The starting design is a helical minibinder of 94 residues that lays its second and third helices against the strands of its target, a fimbrial-type adhesion domain-containing protein from Stenotrophomonas.

Target sequence: MFRPLLSLSLLLCAATVHAQDSQAFTMSGEILPGVCKVAFPDVDLGSHQASLFTGSYATAYVDFSGTVSDCDAQVLRVAMTFTGAADSSNASLFQGVPGVGIELVRVVGAVNVPIAPGGRTQYTTAAGVYPYRARFRQSAATVGAGRVTRPITVSLTYN

Starting binder: MKELKRLLEEMLENLEKMSPEERDKQFEKIVIAIDKEIDELDKIDKSLEVQLLMKKILEKVAELGKTTDKEKIREILKKAEKVVERLEEIIKKR

Folding the sequences together gives this model.
């Protein structure tokens, strides 16, 4: 009759079980600064005859809006910087053709507030629809003709 | 904040004599000044206290653009001036 020493074998198994009872693992993540989503449409200022620009002419405004949405709860204020080339005859206007710049304004209540190239605007509470207007404005006594396609970059800063 | 304070005081002092067009021009100057001077202050002070006061000034300026009632305009201008004075006190101590 064979009777093996099972008790000794079980003790050896118990010792091996405790040899590898810990494991390292990695936790990772990122804490991001508060941000929002921003959207601006392309704006078409229309076609205008150069003969209308007789000295101090400006076209009718085209209305548009910037939309700011999906702001993180920690966002207190949003600043928008409008970057683009300046008109050579009037640095307060964005570049158009010779003698005609692009006037950009922020609509605040009843007033149109000019935004020059590199200009910044400050807003409370980031979410919302922000009204703007743009038009061609004469900047010199004589004007050139041509097609105008000008990028304007809106950069957001959060505080 | 010196230019913003000057413009607020000027509007408050002259409110009864201003035409609607003169008030609109003054308000335009106020918006331009606050946009510029907040940006300048942000470069100097990042504290939460200053950030909340900047937000409060912007809220008062936004309220100012939403009304033509002279008594309400007067109240808003007084409140905005107090916030600007508080900001100036904090900045002087730094």
């Amino acid at each position: 009759m064979f009777r093996p020493l099972l008790s000794l074998s079980l003790l050896l198994c118990a010792a091996t079980v405790h040899a590898q009872d810990s494991q390292a693992f990695t936790m990772s993540g990122e804490i991001l600064p508060g941000v929002c989503k921003v959207a601006f449409p392309d704006v078409d200022l229309g076609s205008h005859q150069a003969s209308l620009f007789t000295g101090s002419y400006a076209t009718a405004y085209v209305d548009f809006s910037g939309t700011v949405s999906d702001c993180d709860a920690q966002v207190l204020r949003v600043a928008m910087t409008f970057t683009g080339a300046a008109d050579s005859s009037n640095a307060s206007l964005f570049q158009g053709v010779p003698g005609v710049g692009i006037e950009l304004v922020r609509v605040v209540g009843a007033v149109n507030v000019p935004i020059a190239p590199g200009g910044r605007t400050q807003y409370t509470t980031a979410a919302g629809v922000y009204p703007y207007r743009a038009r061609f404005r004469q900047s010199a006594a004589t004007v050139g003709a041509g097609r105008v396609t000008r990028p304007i970059t809106v950069s957001l800063t959060y505080n | 904040m010196k230019e913003l304070k000057r413009l607020l005081e000027e509007m408050l002092e002259n409110l009864e004599k201003m035409s609607p067009e003169e008030r609109d021009k003054q308000f335009e100057k106020i918006v331009i000044a606050i946009d510029k001077e907040i940006d300048e202050l942000d470069k100097i002070d990042k504290s939460l206290e200053v950030q909340l006061l900047m937000k409060k000034i912007l809220e008062k300026v936004a309220e100012l653009g939403k009304t033509t009632d002279k008594e309400k305009i007067r109240e808003i201008l007084k409140k905005a001036e107090k916030v600007v004075e508080r900001l100036e006190e904090i900045i002087k101590k730094r």

Early in the binder's helix 2, Phe27, Val31 and Ile32 cover a hydrophobic patch formed by the target's Val108, Val111 and Val113. Farther along, the binder's Asp35, Asp39 and Asp42 form salt bridges with target Arg106, Arg120 and Arg77, respectively. Helix 3 lies over the target's Leu76, Arg77, Gln122 and Thr124. All structures and outcomes here are computed predictions, not measurements.

Each round alters the incumbent, meaning the best design so far.

## Round 1: Gln51

Q: What does asparagine in place of Gln51 do in the binder's helix 3?

A: It is expected to enhance affinity, and Asn51 is carried forward. Glutamine hydrogen-bonds to target Arg77. Asparagine keeps that bond and also rests against target Leu76 and Asn159. The same amide on a shorter side chain probably fits this spot more snugly.

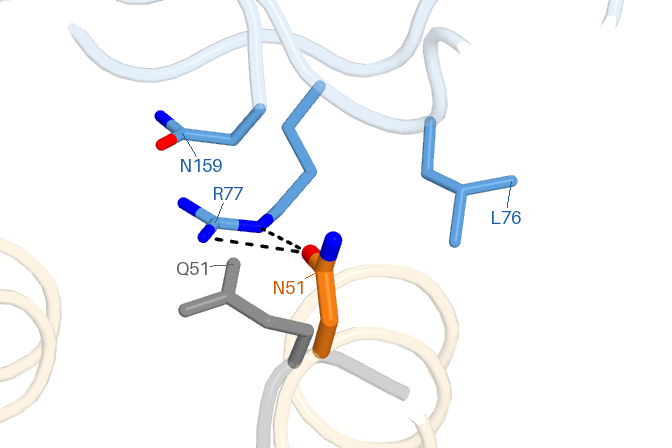
Asparagine (orange) in place of Gln51 (gray), with target Leu76, Arg77 and Asn159 (blue). Here and below, any dashes link polar atoms that lie close in one sampled model; some don't hold up in repeat predictions, and the text doesn't count them.

## Round 2: Phe27

Q: How does the binder fare with leucine in place of Phe27, in helix 2?

A: The modelled interaction gets much weaker, so Phe27 stays. Its ring spans target Val108 and Val111, whereas leucine reaches only Val111. Elsewhere, binder Asp24 leaves Val111, and binder Asp35 loses its hydrogen bond to the backbone of target Gln122. The patch seems to need the ring's breadth as well as its hydrophobicity.

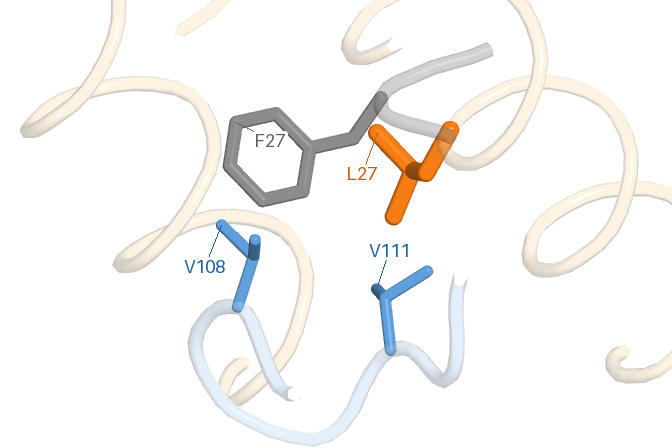
Leucine in place of Phe27, with target Val108 and Val111.

## Round 3: Ile32

Q: What follows from threonine in place of Ile32, also in helix 2?

A: Predicted affinity is about the same, and the incumbent stands. Isoleucine sits against target Val113, which the smaller, more polar threonine only grazes. That contact apparently contributes little.

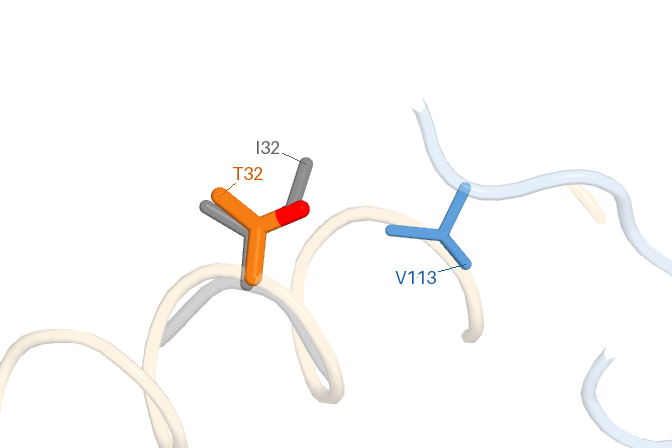
Threonine in place of Ile32, with target Val113.

## Round 4: Glu28 and Ile34

Q: What if helix 2 carries isoleucine in place of Glu28 and alanine in place of Ile34?

A: The modelled interface improves, and both replacements join the incumbent. Glu28 only skims the target from Val111 to Pro114, while Ile28 settles against Val111 and Val113. Binder Gly65 also gains a backbone hydrogen bond with target Ala110, though binder Val31 loses touch with target Val108.

A branched hydrocarbon plausibly suits the valines better than a carboxylate does. Position 34 has no lasting target contact before or after, but the replacements come together, so neither can take the credit alone.

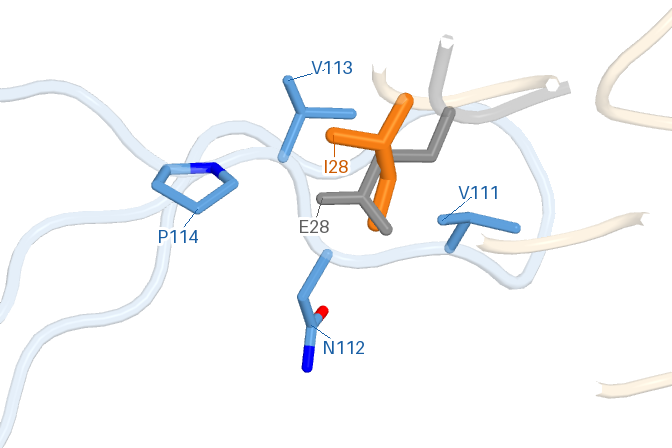
Isoleucine in place of Glu28, with target Val111, Asn112, Val113 and Pro114.

## Round 5: Arg74 and Arg94

Q: What about lysine in place of Arg74, in helix 4, with asparagine in place of Arg94, at the binder's end?

A: The modelled interaction is essentially unchanged, and neither replacement is kept. Old and new residues alike lack steady contact with the target, which may explain the indifference.

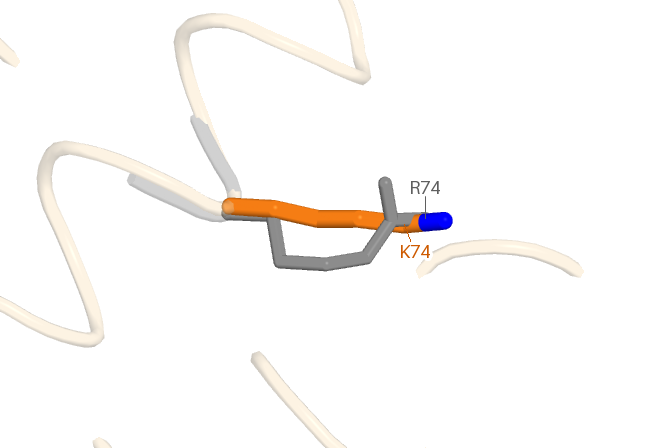
Lysine in place of Arg74, with no target residue near enough to draw.

## Round 6: Glu37 and Asp42

Q: What comes of aspartate in place of Glu37 and serine in place of Asp42, both in helix 2?

A: Expected affinity holds roughly level, and the incumbent remains. Position 37 does not steadily engage the target in either form. At position 42, the salt bridge to target Arg77 becomes a hydrogen bond from serine, which may be an adequate substitute.

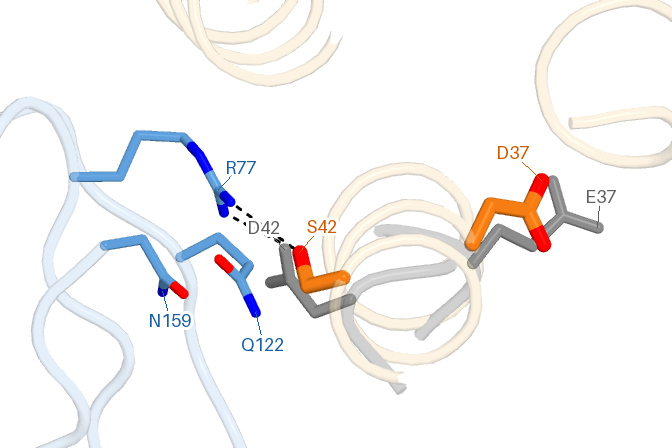
Serine in place of Asp42 and aspartate in place of Glu37, with target Arg77, Gln122 and Asn159.

## Round 7: Asp42

Q: What does serine in place of the binder's Asp42 do alone?

A: The complex is predicted to be about as stable as before, so Asp42 stays. Serine again hydrogen-bonds to target Arg77, while some contacts shift elsewhere. Tested alone, the replacement suggests that a negative charge is dispensable here.

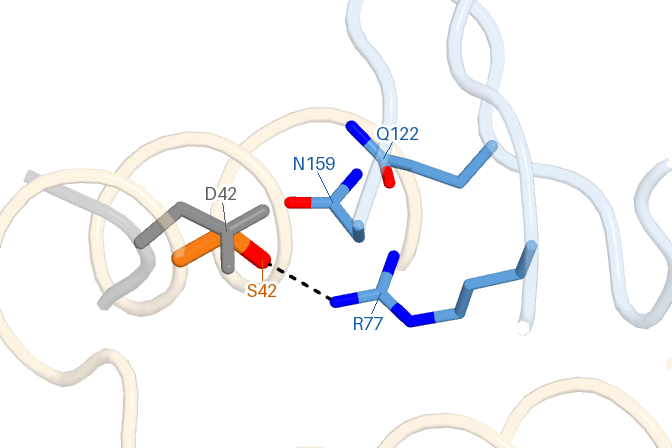
Serine in place of Asp42, with target Arg77, Gln122 and Asn159.

## Round 8: Arg23

Q: How does isoleucine in place of Arg23, early in helix 2, affect the design?

A: The modelled interface is neither better nor worse, and the incumbent is retained. Neither side chain keeps contact with the target, so the added hydrophobic surface presumably has nothing there to cover.

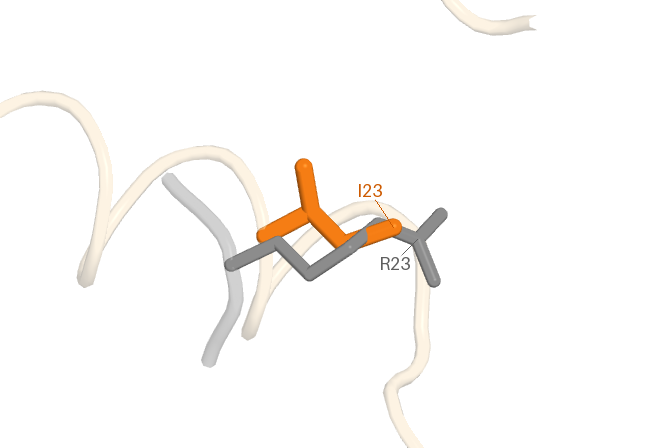
Isoleucine in place of Arg23, with no target residue near enough to draw.

## Round 9: Asp35

Q: What happens with tyrosine in place of Asp35, midway along helix 2?

A: It is predicted to destabilize the complex and is dropped. On the target, aspartate forms a salt bridge with Arg106, touches Thr121 and Gln122, and hydrogen-bonds to the Gln122 backbone. Tyrosine hydrogen-bonds to Arg106 and leans on Gln122 and Tyr123, but gives up the charge pairing and the backbone bond. Binder Ile28 and Ile32 also leave target Val113. The ring's new contacts seem not to repay these losses.

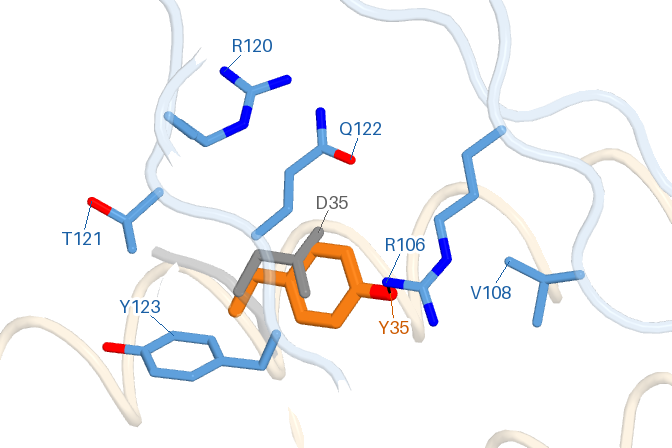
Tyrosine in place of Asp35, with target Arg106, Val108, Arg120, Thr121, Gln122 and Tyr123.

## Round 10: Ile38

Q: What does tyrosine in place of Ile38 do, a turn farther along?

A: The modelled interface deteriorates sharply, and Ile38 stays. Isoleucine rests on target Gln122. Tyrosine keeps that contact and also lies against target Arg77, hydrogen-bonding to it. However, binder Asn51 loses its hydrogen bond to Arg77, and binder Asp35 loses its bond to the Gln122 backbone. The bulky ring may be gaining contacts at the expense of more useful ones.

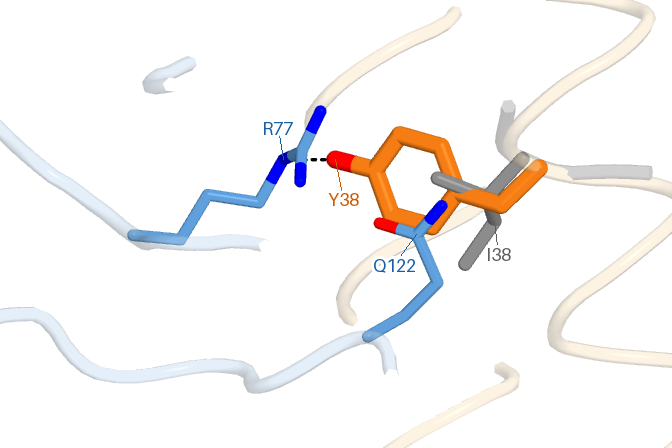
Tyrosine in place of Ile38, with target Arg77 and Gln122.

## Round 11: Asp42 and Arg74

Q: What if the binder combines serine in place of Asp42 with lysine in place of Arg74?

A: Predicted affinity hardly moves, and neither is adopted. A hydrogen bond again replaces the salt bridge to target Arg77, and position 74 still has no steady target partner, in line with the earlier rounds.

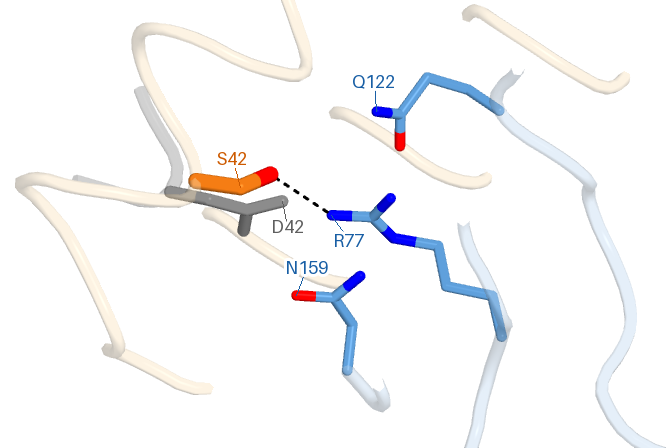
Serine in place of Asp42, with target Arg77, Gln122 and Asn159.

## Round 12: Asn51

Q: How does the design fare with tyrosine in place of Asn51, in helix 3?

A: The replacement is expected to reduce affinity greatly, so Asn51 remains. Tyrosine touches target Leu76, Arg77 and Asn159 but lacks asparagine's hydrogen bond to Arg77. Binder Leu52 also parts from Leu76, and binder Met54 and Lys55 from Arg77. Together with round 1, this suggests a site suited to a compact hydrogen-bonding residue.

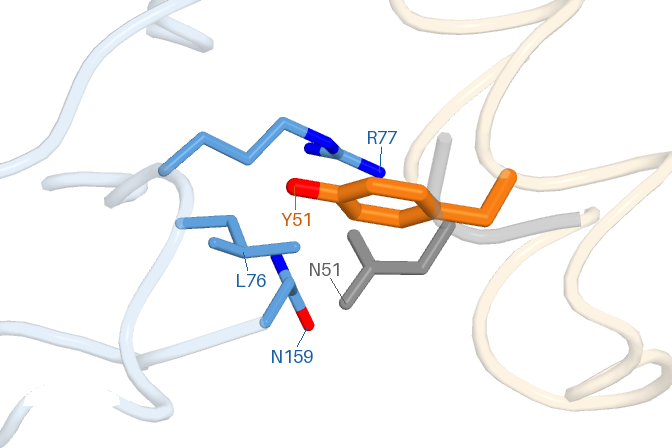
Tyrosine in place of Asn51, with target Leu76, Arg77 and Asn159.

## Round 13: Asp35

Q: What is the effect of alanine in place of the binder's Asp35?

A: The modelled interaction gets far weaker, and the incumbent holds. Alanine still touches target Gln122, but its methyl group can neither pair with target Arg106 nor hydrogen-bond to the Gln122 backbone. Since both a small and a large replacement fare worse, the carboxylate itself probably matters.

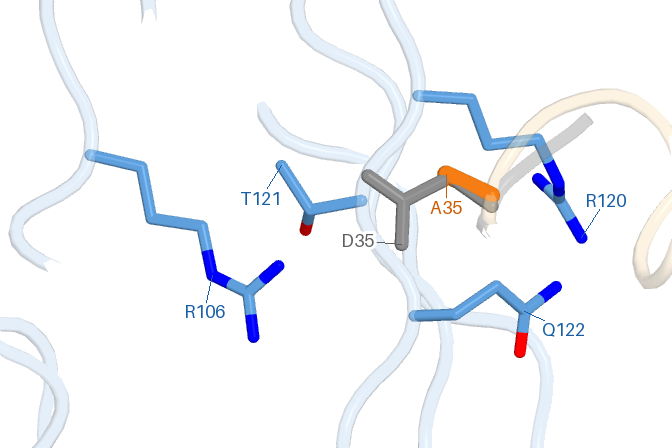
Alanine in place of Asp35, with target Arg106, Arg120, Thr121 and Gln122.

## Round 14: Ile38

Q: What about methionine in place of the binder's Ile38?

A: Predicted stability is much the same, and Ile38 is retained. Both residues lie against target Gln122. A flexible nonpolar chain apparently fits where the rigid tyrosine ring does not.

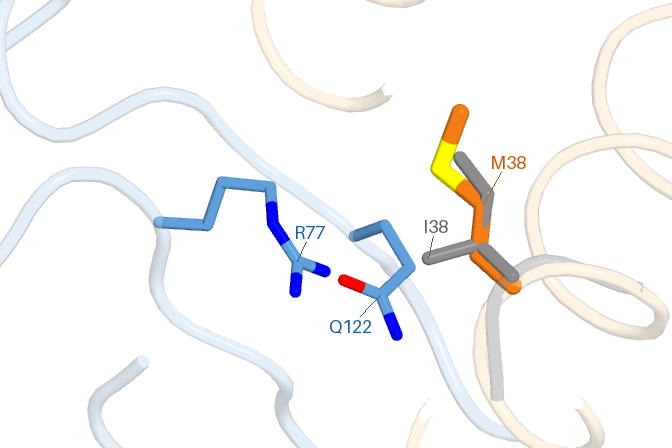
Methionine in place of Ile38, with target Arg77 and Gln122.

## Round 15: Asp42

Q: What follows from glutamate in place of the binder's Asp42?

A: It is expected to reduce affinity and is not kept. Glutamate preserves the salt bridge to target Arg77 and adds a hydrogen bond to target Asn159, so the local contacts do not explain the result. Farther away, binder Gly65 loses its backbone bond with target Ala110. Given that serine is tolerated, the extra length may shift how the binder sits.

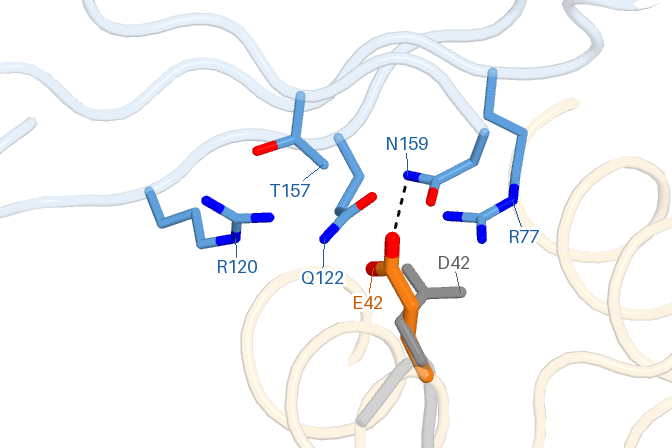
Glutamate in place of Asp42, with target Arg77, Arg120, Gln122, Thr157 and Asn159.

## The resulting design

The best design is the incumbent from round 4, with asparagine in place of Gln51, isoleucine in place of Glu28 and alanine in place of Ile34. Its modelled interaction is far stronger than the starting design's, and its interface is predicted with confidence.

Final binder: MKELKRLLEEMLENLEKMSPEERDKQFIKIVIAADKEIDELDKIDKSLEVNLLMKKILEKVAELGKTTDKEKIREILKKAEKVVERLEEIIKKR

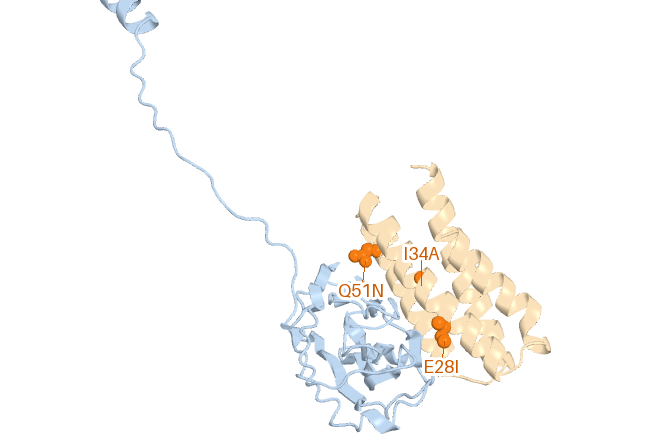
The whole final complex, with the target pale blue, the binder pale orange and side chains that differ from the start as orange spheres.

## What this target wants

The predictions favor hydrophobic cover for the target's Val108, Val111 and Val113, notably a broad ring at binder position 27. Isoleucine at 28 suits this patch too, though it is tested only alongside Ala34.

Along the polar stretch, they favor aspartate at binder position 35 for target Arg106 and the Gln122 backbone, and isoleucine or methionine at 38 against Gln122. Target Arg77 is best served by a compact amide at binder position 51 and a short polar residue, aspartate or serine, at 42. Binder Asp39 and Leu58 also sit in the interface but are untested.

The predictions argue against leucine at 27, loss of the carboxylate at 35, tyrosine at 38 or 51, and a longer acid at 42. The replacements tried outside the interface at 23, 37, 74 and 94 bring no expected gain.